The target is a polyketide cyclase from Cellulomonas: MPSHDHHADTPTEVALSPEQTALVDRIVRDHAAAAPPGWLRIVSREECSVSAEADGTGTVQVVVVQTPAGLEQQTFRPSRTLFFENDDLLRELAAESPTQTVVLHLVIDRDGTHEARFTVDVPRVLVGVRDETSSKPVHEYLERNRAELTALLG

The starting binder is a nanobody, numbered sequentially along its chain: QVQLVESGGGLVQPGGSLRLSCAASGSQKQKMVFGWYRQAPGEQRESVASMSPYMSSAYADSVKGRFTISRDNAKNTVALQMNSLKPEDTAVYYCHASWQWVGWESNYWGQGTQVTVSS

Predicted complex (target, then binder):
């Protein structure tokens, strides 16, 4: 696609306010509470655009679960308790960004830690892109990360 | 991608009626669940009505029997007929569309249209 793009691979991170950080902590706890028994890691990509070209959110989410048969990946289904708070957070950050877009990369571990990275990046899930730049790294997470995840158990 | 544009809001007296309309454009809109949400000042946005691509509808308890959602796939429009309006219905009303595929969710919003029910 874009043959003239020299620096697209390192999206700018977005800083959060203390209030926004506290909301992320609430969302992380809510996700962990909704996770299935035996869960090890929740992984999601969430996108928001408030531009004239697109106004909405796109989300892909999975959870890796330890079962008697080994590691398994399932669709993650969060509680809807904080749905609008999460949506409002993303919309606020998107509205403040130079492109009116934001992407959240979220990883939640069962030990209570998480990584949440907000970046100024293009929404791909939202607009139906289903490839290496969007949904596949999440949908294929266990397949791509099995060695790391197995080591965490050992 | 999907774009939603609402119209039909305004000022109406208690007991009156309004019809909101939402024009949808873009790809894959035939597979989507369309709905209406509303948000009053200082309150959280709440679901009002929804309609599946198979014409199955659902309503919030507070509007059942008074509001009717309808969908015209040929015209790519979704409408909300609001009858017997009350001051408590005063809010910005948003058209919403959602699409779910295994492990995937997209949600689209319109800009909102103001409905004011007042004497």
């Amino acid at each position: 696609m874009p043959s003239h793009d020299h620096h697209a691979d390192t999206p700018t991170e977005v800083a959060l306010s203390p209030e926004q950080t506290a909301l992320v902590d609430r969302i992380v706890r809510d996700h962990a509470a909704a996770a299935p028994p035996g869960w090890l890691r929740i992984v999601s990509r969430e996108e928001c655009s408030v531009s004239a070209e697109a106004d909405g959110t796109g989300t892909v989410q999975v959870v890796v679960v330890q079962t008697p048969a080994g590691l398994e990946q399932q669709t993650f289904r969060p509680s809807r308790t904080l749905f609008f708070e999460n949506d409002d957070l993303l919309r606020e950050l998107a509205a403040e960004s130079p492109t009116q877009t934001v992407v959240l990369h979220l990883v939640i571990d069962r030990d209570g830690t998480h990584e949440a990275r907000f970046t100024v990046d293009v929404p791909r899930v939202l607009v139906g892109v289903r490839d290496e730049t969007s949904s596949k790294p999440v949908h294929e997470y266990l397949e791509r990360n099995r060695a790391e995840l197995t080591a965490l158990l050992g | 991608q999907v774009q939603l544009v609402e119209s039909g809001g305004g000022l109406v007296q208690p007991g009156g009626s309004l019809r909101l309309s939402c024009a949808a454009s873009g790809s894959q809109k035939q597979k989507m669940v369309f709905g209406w949400y509303r948000q009053a000042p200082g309150e959280q946005r709440e679901s009002v009505a929804s309609m599946s691509p198979y014409m199955s509808s659902a309503y919030a308890d507070s509007v059942k029997g008074r509001f009717t959602i309808s969908r015209d796939n040929a015209k790519n429009t979704v409408a909300l007929q609001m009858n017997s309006l009350k001051p408590e219905d005063t809010a910005v009303y948003y058209c919403h569309a959602s699409w779910q595929w295994v492990g995937w969710e997209s949600n689209y919003w319109g800009q909102g249209t103001q409905v004011t029910v007042s004497s």

All structures and binding effects described here are computed predictions, and none has been measured.

What do the CDR3 mutations V102G, W104I and N107H do to the starting design? Together they are predicted to improve binding, and this variant becomes the template. G102 takes over from its neighbor G103 a backbone hydrogen bond to target H139. The smaller I104 keeps tryptophan's contacts with target V60, V125 and R130, giving up G128 and S135 but reaching H139. H107 retains the backbone pairing with target T57 and adds contact with F83, a suitable partner for its ring. No single mutation can be credited yet.

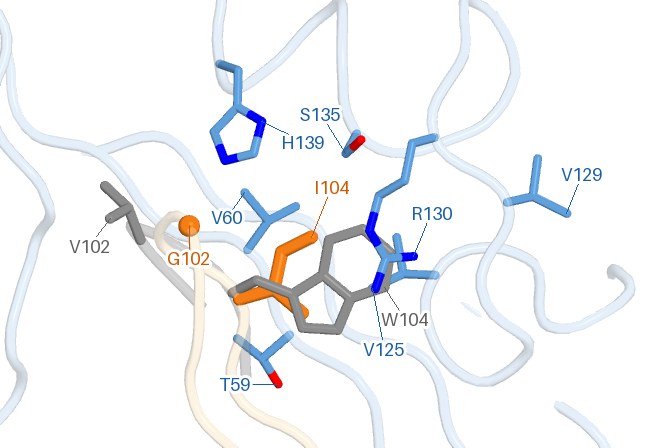
W104I and V102G are shown with target V60, V125, R130 and H139, with old side chains in gray, new ones in orange and target residues in blue. These views use one predicted model apiece and draw its polar contacts as dashes; only those that persist from model to model count as bonds in the text.

How does W99V, earlier in CDR3, compare with this template? It ranks about the same and is not kept. The tryptophan only grazes target R130, and valine makes no lasting contact, so the large ring seems to contribute little.

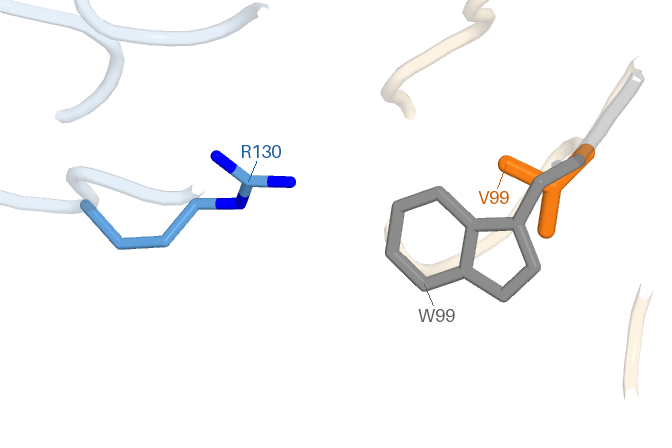
W99V is shown with target R130.

What happens with G102S, I104Q and Y108A in CDR3? The predicted loss is large, and the template stays. The variant cannot be placed reliably on the target, so only the old contacts offer clues. Serine restricts the glycine backbone that bonds to target H139, glutamine brings a polar group toward V60, and alanine removes the tyrosine lying against L126. Any of these could be responsible.

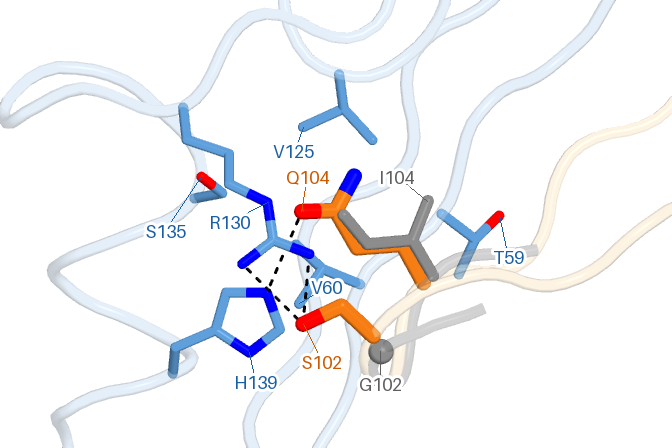
I104Q and G102S are shown with target V60, V125, R130 and H139.

Where does the combination of Q30R in CDR1, M55G in CDR2 and G103A in CDR3 rank? It is roughly level with the template, which is retained. Binder positions 30 and 55 make no stable target contact before or after. A103 pairs its backbone with target Q61 and rests on T75, both of which glycine only skims. Meanwhile, binder G102 switches its hydrogen bond from target H139 to R77, and binder Q1 leaves target V127. The gains and losses may cancel.

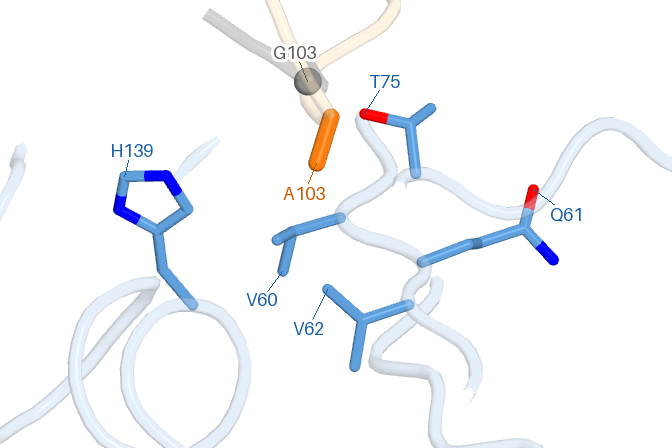
G103A is shown with target V60, Q61, T75 and H139.

How does the template respond to E105Q and Y108N in CDR3? The variant scores below it and is dropped. Q105 keeps the backbone pairing with target T59, but without a charge it cannot form glutamate's salt bridge to R80. N108 trades tyrosine's packing and hydrogen bond at target L126 for contacts with D55 and G56. New hydrogen bonds from binder H107 and W109 to target D87 apparently do not compensate, though the cost cannot be divided between the mutations.

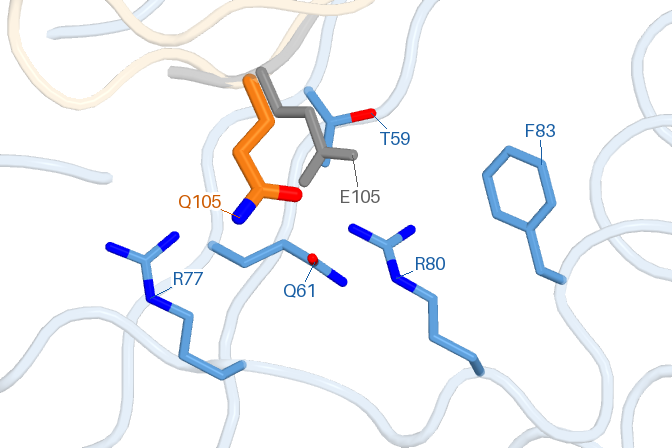
E105Q is shown with target T59, R77 and R80.

What is the effect of S106L, in the middle of CDR3? It brings a predicted gain and is carried into the template. Serine only brushes target T57 and G58, whereas leucine reaches V125 in a target loop, matching one nonpolar side chain with another. Binder G103 also gains a backbone pairing with target Q61. The added packing and better-seated backbone plausibly explain the result.

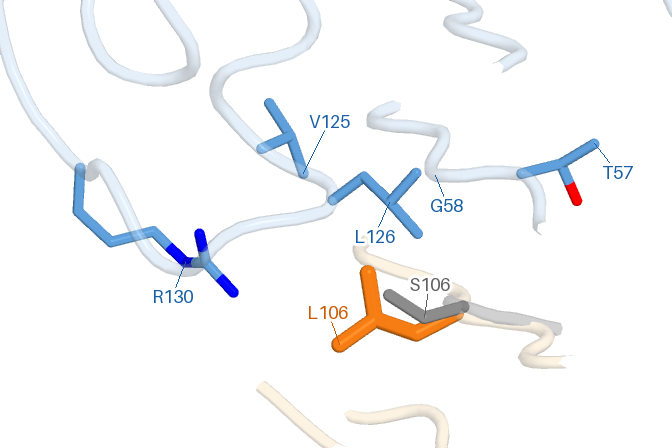
S106L is shown with target T57, G58, V125 and L126.

What follows from H107S at the next CDR3 position? This variant is inferior by the score, so histidine stays. Serine preserves the backbone pairing with target T57 but loses the contact with F83, on a target helix. The bond between binder G103 and target Q61 also disappears, while binder W109 gains one to D87. This single mutation suggests that the histidine ring is useful against F83.

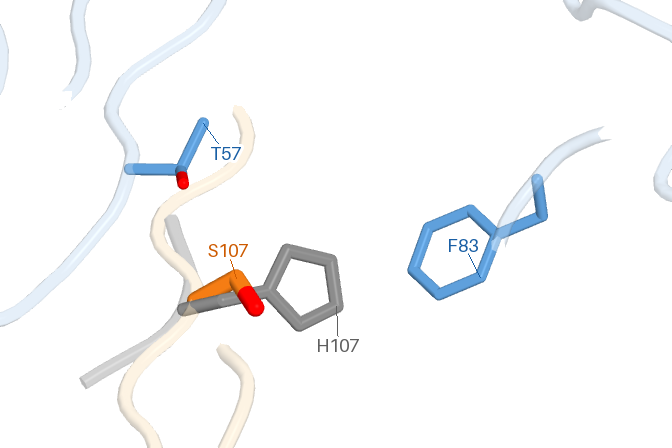
H107S is shown with target T57 and F83.

How does Y108I fare near the end of CDR3? The ranking is essentially unchanged, and the template keeps tyrosine. Y108 lies against target L126 and hydrogen-bonds to its backbone, while isoleucine makes only glancing contact with D55, G56 and L126. The contacts do not explain why this costs so little. The result does hint that E105Q mattered in the earlier pair, although asparagine at 108 may behave differently from isoleucine.

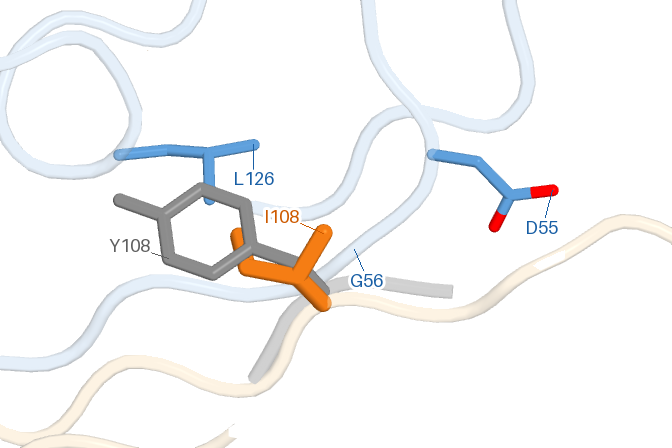
Y108I is shown with target D55, G56 and L126.

What comes of the adjacent CDR3 mutations G103W and I104L? The pair ranks better and becomes the new template. W103 keeps the backbone pairing with target Q61 and adds a broad ring against strand residue V60 and helix residues S135 and H139. L104 sits only loosely where isoleucine packed against target V60, R130 and H139. Binder Q100 and G102 now engage target R77, while G102 releases H139 and L106 loosens from V125. The tryptophan appears to take over the packing role of position 104, but neither mutation is tested alone.

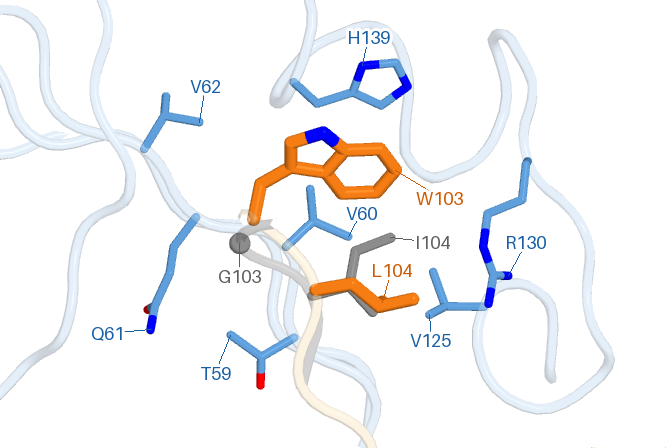
G103W and I104L are shown with target V60, Q61, R130 and H139.

What do Q100E, W103A and E105P do to this CDR3? They are predicted to impair binding severely, and none is adopted. No dependable model of the complex emerges. Judging from the template, alanine removes the ring against target V60 and H139, and glutamate puts a charge beside R77. Proline removes the charge that pairs with target R80 and, lacking a backbone NH, may also disrupt the pairing with T59.

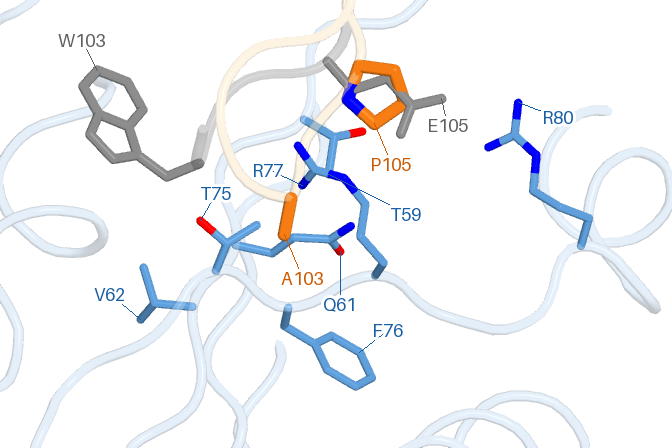
W103A and E105P are shown on the template's pose, with target T59, Q61, R77 and R80.

How do W103P and E105T compare at two of those positions? The variant ranks worse, leaving the template in place. Both backbone pairings, with target Q61 and T59, survive. P103 contacts target V60, V62 and H139 but misses S135, and T105 cannot make the salt bridge to R80. The smaller ring, the missing charge or both probably account for the loss.

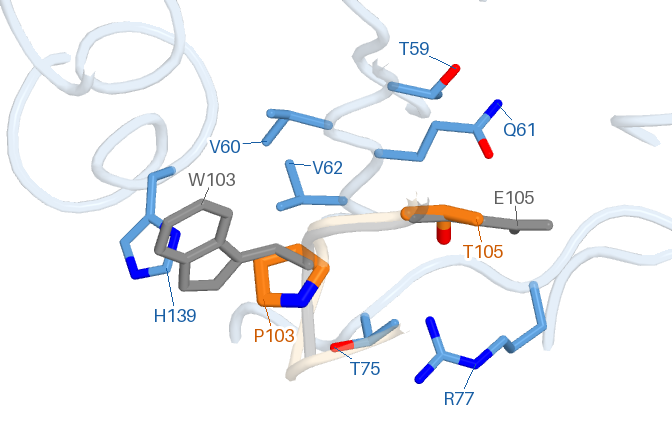
W103P and E105T are shown with target T59, V60, Q61 and H139.

What is the result of E105D with L106F in CDR3? It scores far below the template and is set aside. Aspartate keeps the charge and the pairing with target T59, but the shorter side chain makes no salt bridge to R80. F106 packs against target G58, V125 and L126, more than leucine does. Although bonds to target D87 appear, binder W103, Y108 and W109 lose their hydrogen bonds to target Q61, L126 and D55, respectively. The bulky ring may displace the loop, or the lost salt bridge may let it shift.

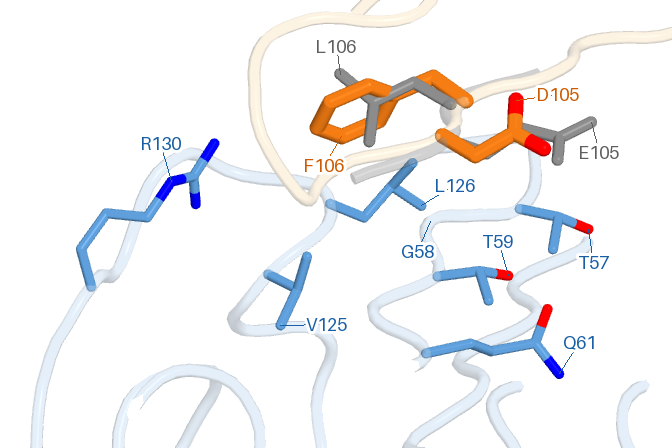
L106F and E105D are shown with target G58, T59, V125 and L126.

Where do W103A, E105M and Y108M leave the design? The predicted loss is large, so the template is unchanged. A103 and M105 hold their backbone pairings with target Q61 and T59, but the tryptophan's packing and the salt bridge to R80 are gone. M108 has little contact with target L126. Binder L106 and H107 pick up nearby contacts, seemingly too little to replace what the original side chains supply.

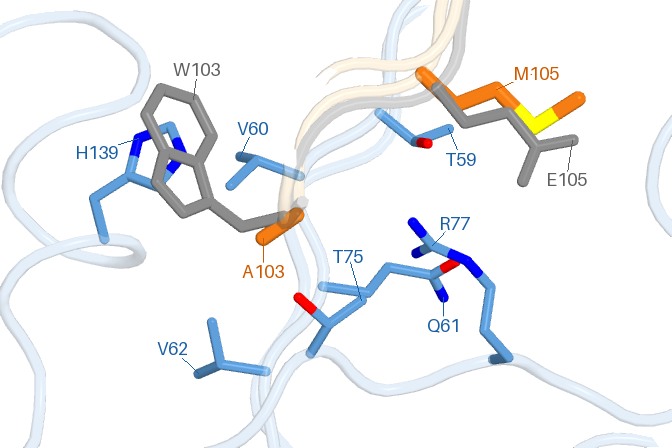
W103A and E105M are shown with target T59, V60, Q61 and H139.

What does Q100E do on its own in CDR3? It scores about level with the template and is not carried forward. Glutamine rests against target R77, while glutamate forms salt bridges with R77 and R80. Their benefit may be offset by the cost of stripping water from charged groups. The result points to W103A and E105P as the likelier sources of the earlier triple variant's large loss.

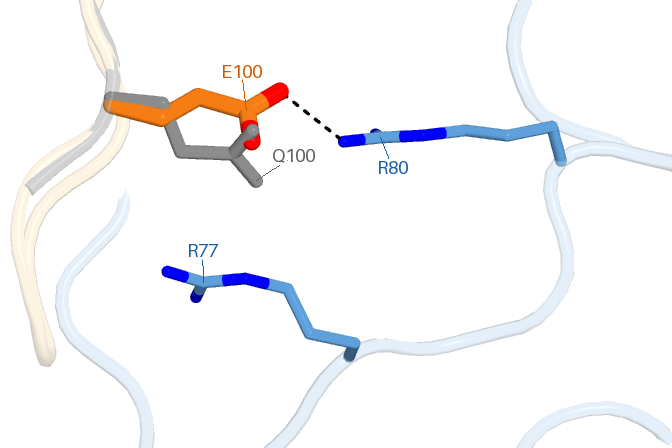
Q100E is shown with target R77 and R80.

How does the CDR3 pair W103A and E105S rank? It is inferior by the score and is discarded. The backbone again pairs with target Q61 and T59, but the short side chains give up the packing on V60, S135 and H139 and the salt bridge to R80. Binder Q100 also leaves target R77. Backbone pairing alone seems unable to sustain the predicted binding strength.

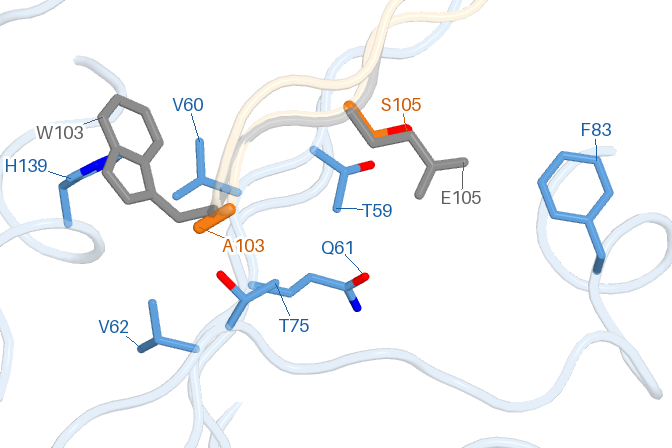
W103A and E105S are shown with target T59, V60, Q61 and H139.

What happens when CDR3 takes W103L, L104T and H107F? The variant ranks much worse and is not kept. L103 contacts target V62, T75 and H139 but loses V60, S135 and the backbone pairing with Q61. T104 is as loosely engaged as leucine, and F107 preserves the contacts with target T57 and F83. Binder Q100 and G102 both leave target R77, while L106 gains packing on V125 and L126. Since E105 is untouched, disruption around position 103 is a plausible cause, though no mutation is isolated.

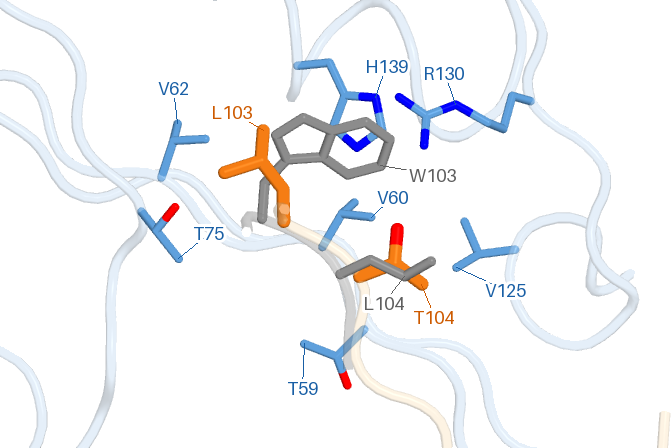
W103L and L104T are shown with target V60, V62, T75 and H139.

The best design carries V102G, G103W, W104L, S106L and N107H. It ranks far better than the start, and its interface is predicted with confidence: QVQLVESGGGLVQPGGSLRLSCAASGSQKQKMVFGWYRQAPGEQRESVASMSPYMSSAYADSVKGRFTISRDNAKNTVALQMNSLKPEDTAVYYCHASWQWGWLELHYWGQGTQVTVSS

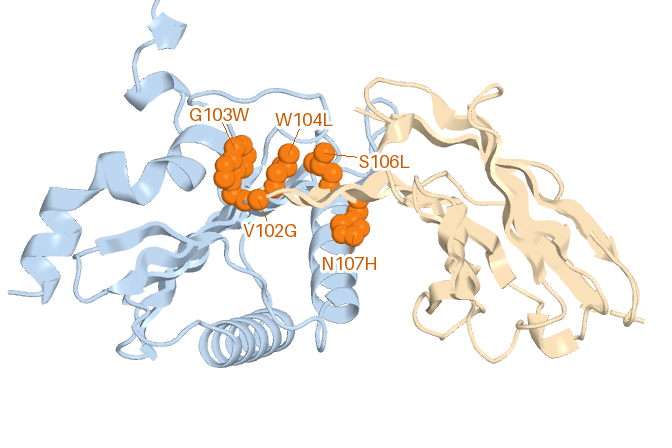
The final complex is shown with the target in pale blue, the binder in pale orange and the side chains that differ from the start as orange spheres.

Against this target, the predictions favor a CDR3 that runs along a strand, with the backbones of binder positions 103, 105 and 107 and framework position 109 pairing with target Q61, T59, T57 and D55. They favor a large aromatic at 103 against target V60, S135 and H139, glutamate at 105 to reach R80, and histidine at 107 against F83. Leucine is preferred to serine at 106, and glycine at 102 accompanies a backbone bond to target R77. Binder framework residues Y37 and R45 rest on target F84 in both the starting and final designs but are untested.

There appears to be some freedom at binder positions 30, 55, 99 and 100, and 108 tolerates isoleucine. The predictions argue against shrinking W103, shortening or neutralizing E105, and disturbing the backbone pairing, although the evidence at 103 and 105 comes from combined mutations. Extra contacts, even salt bridges, do not by themselves ensure a predicted gain.